# A nanobody at the surface of a BrnT family toxin

The starting design was a 126-residue nanobody that lay across the strands and helices of a bacterial BrnT family toxin, using all three CDR loops and part of its framework. All structures were modeled, so every effect on binding is a prediction, not a measurement.

Target sequence: MTVKKLIWDGWNIEHIARHNVTKDEVEELCTYQPIVEKGYGGRIRLIGPTNSGRMLGIVLAPKSDKIYYVVTARPASRKERKAYEQKNTKI

Starting nanobody: QVQLQESGGGLVQAGGSLRLSCAASGSDVDIVLAGWYRQAPGKEREFVAGIDGPGSAAYADSVKGRFTISRDNAKNTVYLQMNSLKPEDTAVYYCAVNPDEVDDDVDDDNGWFDYWGQGTQVTVSS

Folding the sequences together gives this model.
């Protein structure tokens, strides 16, 4: 899957700040080929690291082709980290 | 833990309307994602409608234009307005939610949604 653009507004920037996650960290994660879990209505969950190695779980809602709204982003839960490790062969 | 209670189901004639409610209670009930699913006898559970924190909604093709999902954050409640009901809409309807935070240490989590209600029956007679 490919993300061309993330849509940001005051609501979602402030929302993820509650979890000490920045807009830049979410943008970074999308470049590191996170694992993708598909949800309802074209929504996806991305799980993966940032530049610093911080593991995040992100929910995106589709706006148009390859353009997504960031619904939430937070440090990955234990189950999310496990899913990432199980799909990720050691490099 | 989040507890979900569905209500508003029942028997209705084709063409009629029902409004389902899903009240969320418990610790950390700040809901980020919510949805309605349904399961008819002998069939797999299927997606009906979903709504996220900003209020953007998605619907199954079979219900678009007839069903409307909404939420009331002050009451931690999610609604499904069902209009122009058809016999094919007969099913047990379940609500499901993901809160903003999930307890990592206690939960065995399956699928996209963390918490599910016990269901409410909707029966549409012809």
């Amino acid at each position: 899957m490919t993300v061309k653009k993330l849509i940001w507004d005051g609501w979602n920037i402030e929302h993820i700040a509650r979890h000490n996650v920045t807009k830049d960290e979410v943008e970074e994660l999308c470049t590191y080929q996170p694992i993708v879990e598909k949800g309802y209505g074209g929504r996806i969950r991305l799980i993966g690291p940032t530049n610093s190695g911080r593991m995040l779980g992100i929910v995106l809602a589709p706006k148009s082709d390859k353009i997504y709204y960031v619904v939430t982003a937070r440090p990955a839960s234990r189950k999310e980290r496990k899913a990432y490790e199980q799909k990720n062969t050691k490099i | 833990q989040v507890q979900l209670q569905e209500s508003g189901g029942g028997l209705v004639q084709a063409g009629g309307s029902l409004r389902l409610s899903c009240a969320a209670s418990g610790s950390d009930v700040d809901i980020v994602l919510a949805g309605w699913y349904r399961q008819a006898p002998g069939k797999e559970r299927e997606f009906v409608a979903g709504i996220d924190g900003p209020g953007s909604a998605a619907y199954a093709d079979s219900v678009k234009g007839r069903f409307t999902i909404s939420r009331d954050n002050a009451k931690n409640t999610v609604y499904l307005q069902m209009n122009s009901l058809k016999p094919e809409d007969t099913a047990v309807y379940y609500c499901a939610v993901n809160p903003d935070e999930v307890d990592d240490d206690v939960d065995d989590d399956n699928g996209w949604f963390d918490y599910w209600g016990q269901g409410t029956q909707v029966t549409v007679s012809s």

Numbering runs sequentially along each chain, without an antibody scheme. Binder Trp112 lay against target Glu37 to Tyr40 and Arg43 to Arg45, while binder Phe47, Ala58 and Phe113 gathered around target Tyr40. Binder Asp30 and Asp52 formed salt bridges with target Arg18 and Arg43, respectively, and binder Asp100 hydrogen-bonded to target His15 and His19.

## CDR2 and the binder's acidic residues

Step 1, D52G/D114E, was predicted to be damaging relative to the start. Binder Asp52 had paired with target Arg43 and rested on Val71, whereas binder Asp114 had no lasting partner. The variant could not be placed reliably. Loss of the salt bridge was a plausible cause, though neither mutation was tested alone.

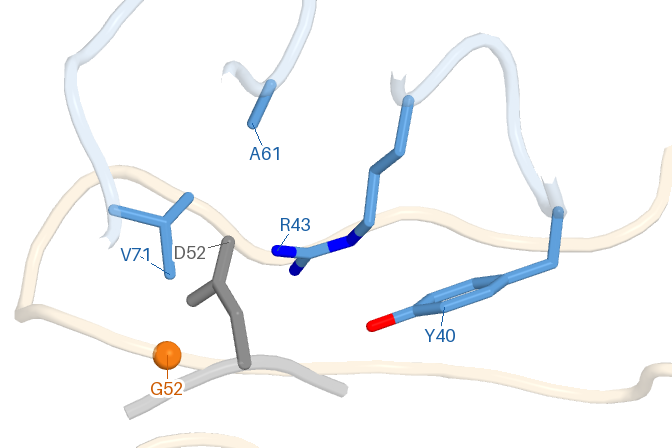
D52G near target Tyr40, Arg43 and Val71, with the old side chain gray, the new residue orange and target residues blue. In every panel, a dashed line is a polar contact in that particular model; the description keeps to bonds found in a majority of the models.

In step 2, P54W was predicted to be severely damaging. Binder Pro54 had sat against target Trp11 and Tyr69, and no dependable pose emerged with tryptophan. The bulky indole may not have fitted beside those rings.

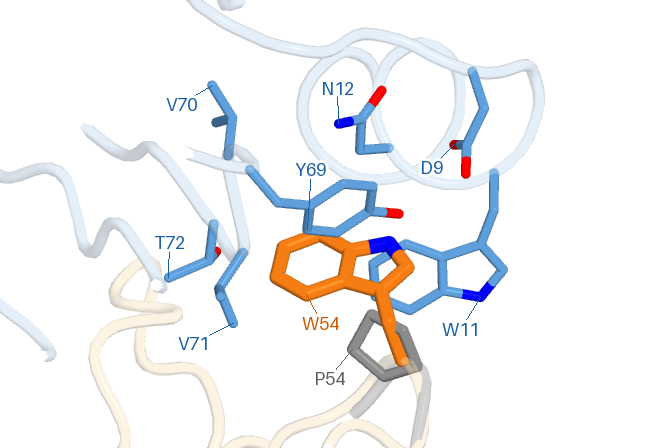
P54W laid onto the earlier pose, near target Trp11 and Tyr69.

D30E/D104E, in step 3, was predicted to be tolerated, with no clear change, and was not kept. In CDR1, Glu30 preserved the salt bridge to target Arg18. In CDR3, Glu104 exchanged packing and hydrogen bonds around target Ser77 and Arg78 for a salt bridge to Arg81, apparently an even trade on this basic patch.

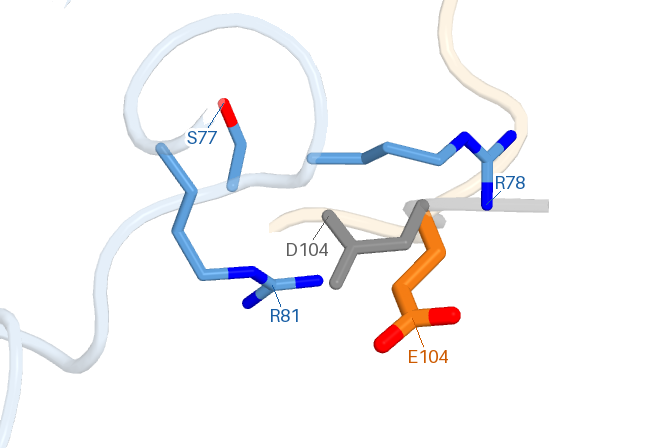
D104E beside target Ser77, Arg78 and Arg81.

Step 4 introduced D52Y/D107W, which was predicted to be highly damaging. Tyrosine removed the charge facing target Arg43, while tryptophan replaced a CDR3 aspartate without a stable contact. The pose became uncertain. As in step 1, a second mutation obscured the role of binder Asp52.

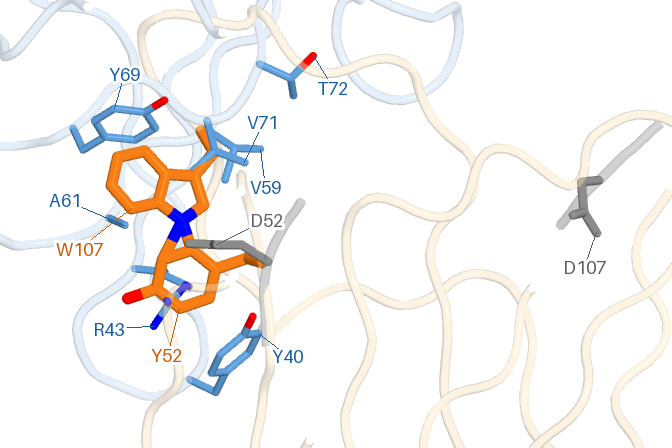
D52Y/D107W laid onto the earlier pose, with target Tyr40, Arg43 and Val71.

## CDR3 and its surroundings

For step 5, D108K/W112F was predicted to be advantageous, and it became the best design so far. Binder Phe112 kept most of tryptophan's packing and the backbone hydrogen bond to target Arg45, losing Glu37 but reaching Val59. Binder Lys108 only grazed target Lys79.

Elsewhere, binder Leu33 gained packing on target Tyr40 and Val71, binder Asp114 formed a salt bridge with target Arg45, and binder Ser56 lost its backbone hydrogen bond to target Arg43. The smaller ring may have let the loops settle better, but the gain belonged to the pair.

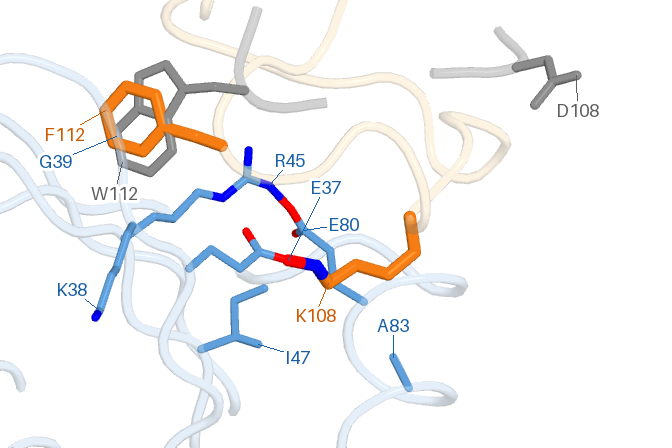
D108K/W112F with target Glu37, Lys38, Gly39, Arg45 and Glu80.

Against this new best, V102I/F112T in step 6 was predicted to be damaging. Binder Ile102 stayed on target Arg74 and added Ser77, but binder Thr112 retained only the backbone hydrogen bond to target Arg45. The short, polar threonine probably could not cover the surface that the ring had occupied.

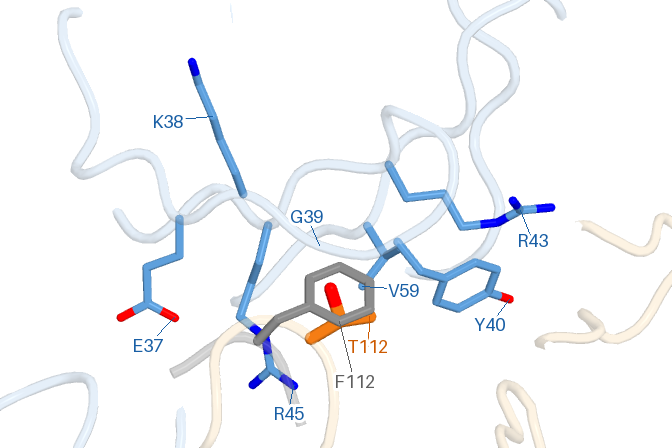
F112T against target Lys38, Tyr40, Arg45 and Val59.

Step 7, G53H/D104L, was also predicted to be damaging. His53 in CDR2 packed against target Trp11, while its neighbor Pro54 lost that contact. Binder Leu104 merely brushed target Arg78, whose backbone had hydrogen-bonded to the aspartate. A hydrocarbon side chain cannot make that bond, although either mutation could have contributed.

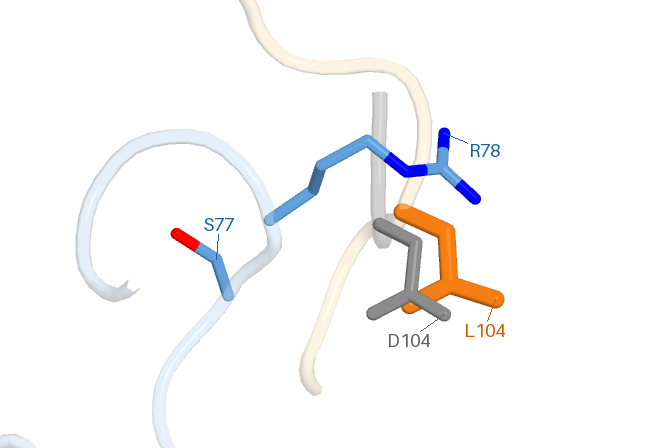
D104L beside target Ser77 and Arg78.

The mutations of step 8, D105S/G111N, were predicted to be damaging. Binder position 105 lost its backbone hydrogen bond to target Lys79, and binder Asn111 hardly reached target Glu37. Binder Phe112 also lost packing on target Lys38 and Val59, suggesting that changes in the loop had disturbed the seating of the ring.

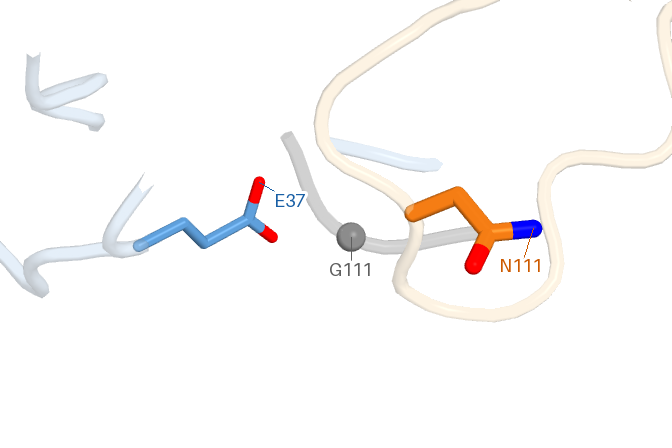
G111N beside target Glu37.

F112K, alone in step 9, was predicted to be severely damaging. The broad contact of binder Phe112 gave way to a complex with no trustworthy pose. A flexible, positive side chain was probably a poor substitute for a flat ring beside target Lys38, Arg43 and Arg45.

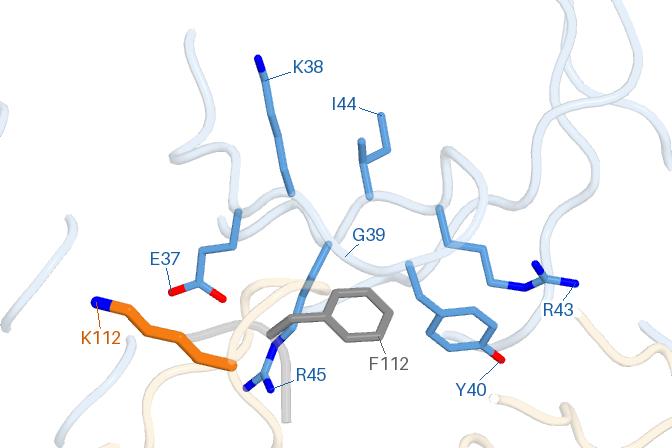
F112K laid onto the earlier pose, among target Lys38, Tyr40, Arg43 and Arg45.

In step 10, D107S/F112L was predicted to be strongly damaging. Binder Leu112 held target Gly39, Tyr40 and Val59 and kept its backbone hydrogen bond, but no longer packed against Lys38 or Arg43 to Arg45. Binder position 107 lost a faint contact with target Lys79. Hydrophobicity alone seemed insufficient at 112, though removing the charge at 107 may also have mattered.

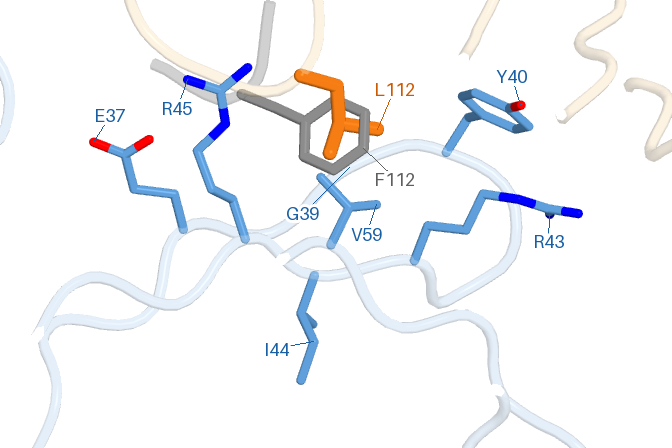
F112L against target Gly39, Tyr40, Arg45 and Val59.

Step 11 combined G111Y/F112W and was predicted to be highly damaging. Binder Gly111 had skimmed target Glu37 and Arg45 next to the well-packed Phe112, and the variant had no reliable placement. Since the start had accommodated Trp112, suspicion fell on Tyr111 or on crowding between adjacent large rings.

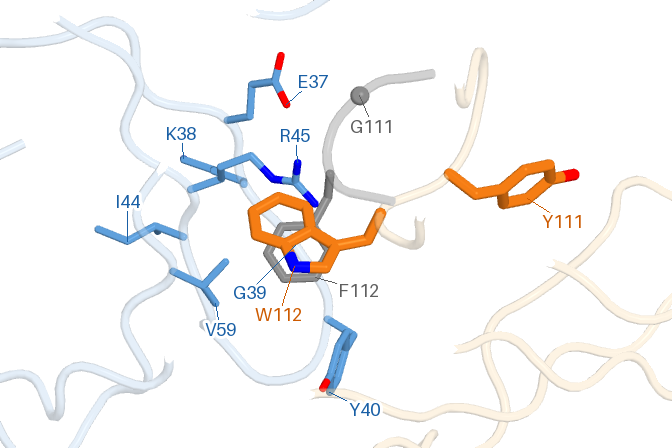
G111Y/F112W with target Glu37, Lys38, Tyr40 and Arg45.

## The three loops across the target's strands and helices

L33G/I51G, in step 12, was predicted to be severely damaging. Leu33 in CDR1 had touched target Tyr40, Val59 and Val71, and Ile51 in CDR2 had made a backbone hydrogen bond to Tyr40. No convincing pose remained. The two glycines probably removed packing and loosened the loops.

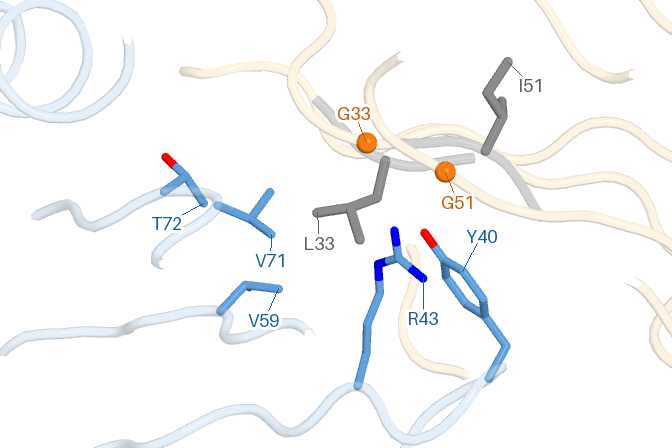
L33G/I51G with target Tyr40, Val59 and Val71.

In step 13, N98I was predicted to be advantageous, and it joined D108K/W112F in the best design so far. Asn98 in CDR3 had only brushed target Arg45 and Val59. Isoleucine packed against Arg45, plausibly suiting the hydrocarbon stem of that side chain.

Binder Lys108 gained a backbone hydrogen bond to target Lys79 and a salt bridge to Glu80, though it also approached the positive Arg45. Binder Leu33 lost target Val59 and Val71, and binder Ser56 lost its remaining hydrogen bond to target Arg43. One mutation had thus shifted contacts in all three loops.

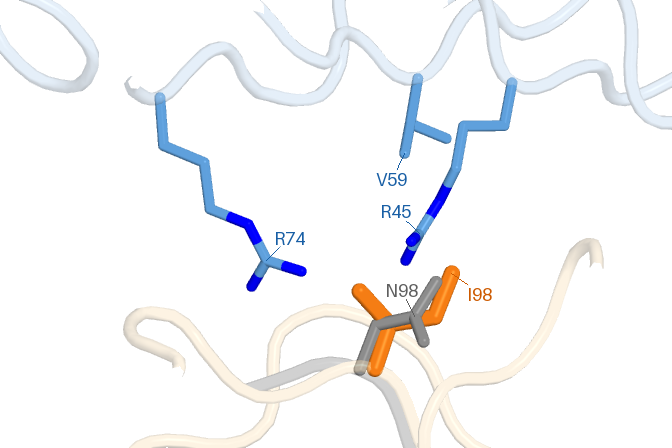
N98I among target Arg45, Val59 and Arg74.

Step 14, L33Y/N110T, was predicted to be strongly damaging on that background. Binder Leu33 had leaned on target Tyr40, and binder Asn110 on target Lys79. Tyrosine may have been too bulky at 33, but the pose was too uncertain to show what either new residue did.

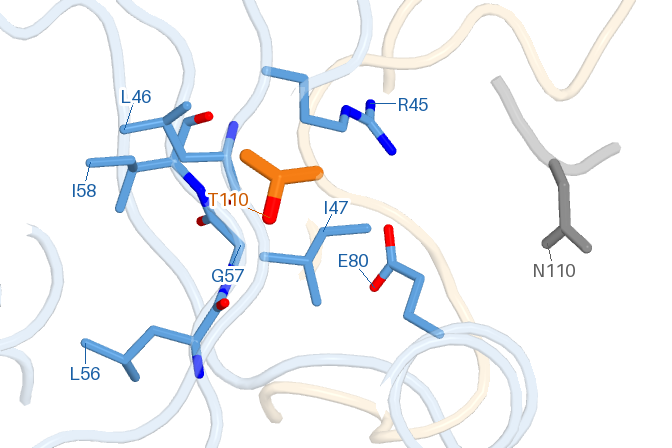
N110T laid onto the earlier pose, near target Arg45, Ile47 and Glu80.

D100L in step 15 was predicted to be tolerated, making little difference, and was not carried forward. Binder Asp100 had hydrogen-bonded to target His15 and His19 and paired with Arg18. Leucine instead packed against His19 and made a backbone hydrogen bond to it, which may have offset the lost polar contacts.

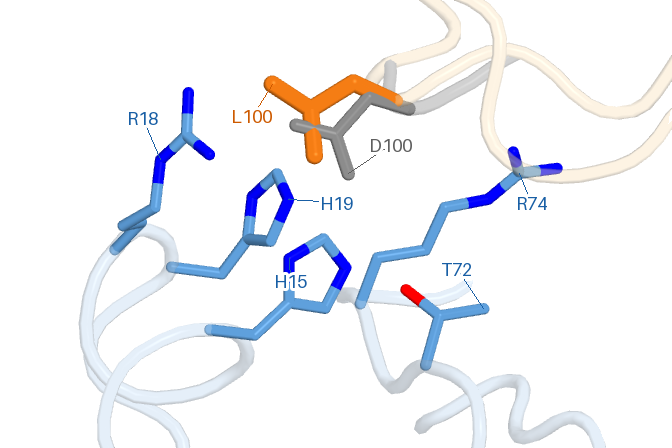
D100L beside target His15, Arg18 and His19.

For step 16, L33F/A34I was predicted to be highly damaging. Binder position 33 moved from target Tyr40 to Arg43, and position 34 lost its light touch on Tyr40. In CDR3, Lys108 lost its salt bridge to target Glu80, and Asn110 came away from target Lys79. Extra bulk in CDR1 may have shifted the wider interface.

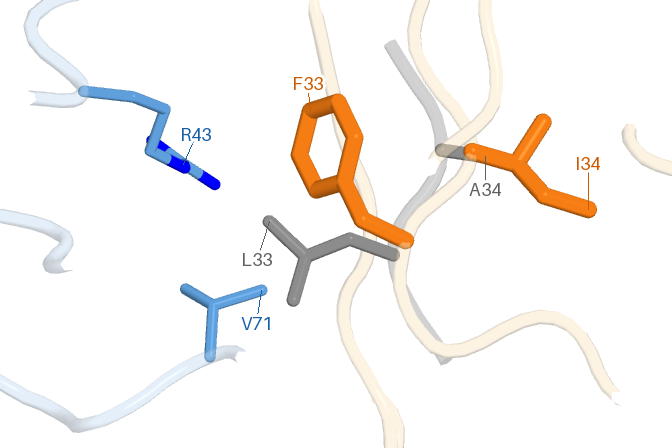
L33F/A34I near target Arg43 and Val71, with the old binder laid onto the new pose.

Step 17, P54L/V106A, was predicted to be advantageous, and both mutations were kept. Binder Leu54 gave up proline's packing on target Trp11, while binder Ala106 grazed target Lys79, where valine had had no steady partner. Binder Asp104 gained a backbone-to-backbone hydrogen bond with target Arg78 but left Ser77. Binder Asp52 lost its salt bridge to target Arg43, and binder Ile98 its packing on target Arg45. These contacts did not readily explain the gain.

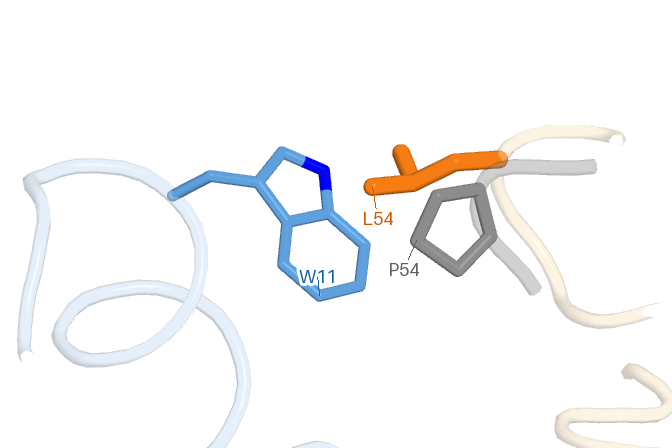
P54L beside target Trp11.

## The whole interface

The best design overall carried P54L/N98I/V106A/D108K/W112F. It had a confidently modeled interface and was predicted to be a far better binder than the start.

Final nanobody: QVQLQESGGGLVQAGGSLRLSCAASGSDVDIVLAGWYRQAPGKEREFVAGIDGLGSAAYADSVKGRFTISRDNAKNTVYLQMNSLKPEDTAVYYCAVIPDEVDDDADKDNGFFDYWGQGTQVTVSS

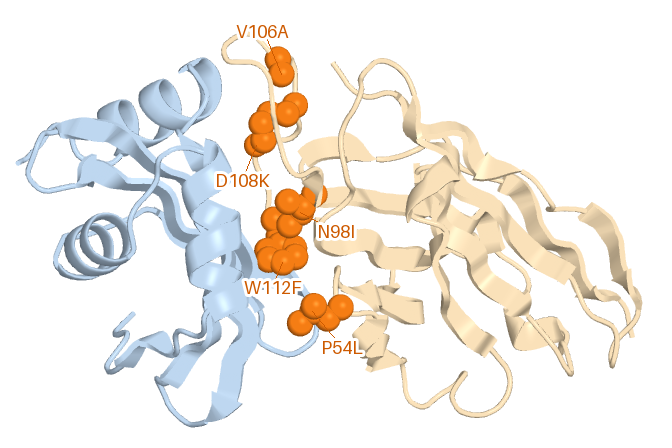
The final complex, with the target pale blue, the binder pale orange and the side chains changed from the start as orange spheres.

The predictions favored an aromatic ring at binder position 112, lying across target Lys38 to Tyr40, Arg43 to Arg45 and Val59, with phenylalanine in the best designs. They favored isoleucine at 98, which ended against target Val59, and designs that kept binder Leu33 with Phe47, Ala58 and Phe113 around target Tyr40.

Around this core, binder Asp100, Asp104, Asp107 and Asp114 met the target's basic residues, and binder Lys108 paired with target Glu80. This polar rim allowed some exchange: leucine was tolerated at 100, as were glutamates at 30 and 104 together.

The clearest things to avoid were lysine at 112 and tryptophan at 54, each tested alone. With less certainty, because the mutations came in pairs, the predictions also disfavored threonine or leucine at 112, glycine or aromatic rings at 33, larger residues in place of Gly111, leucine at 104, and glycine or tyrosine at 52.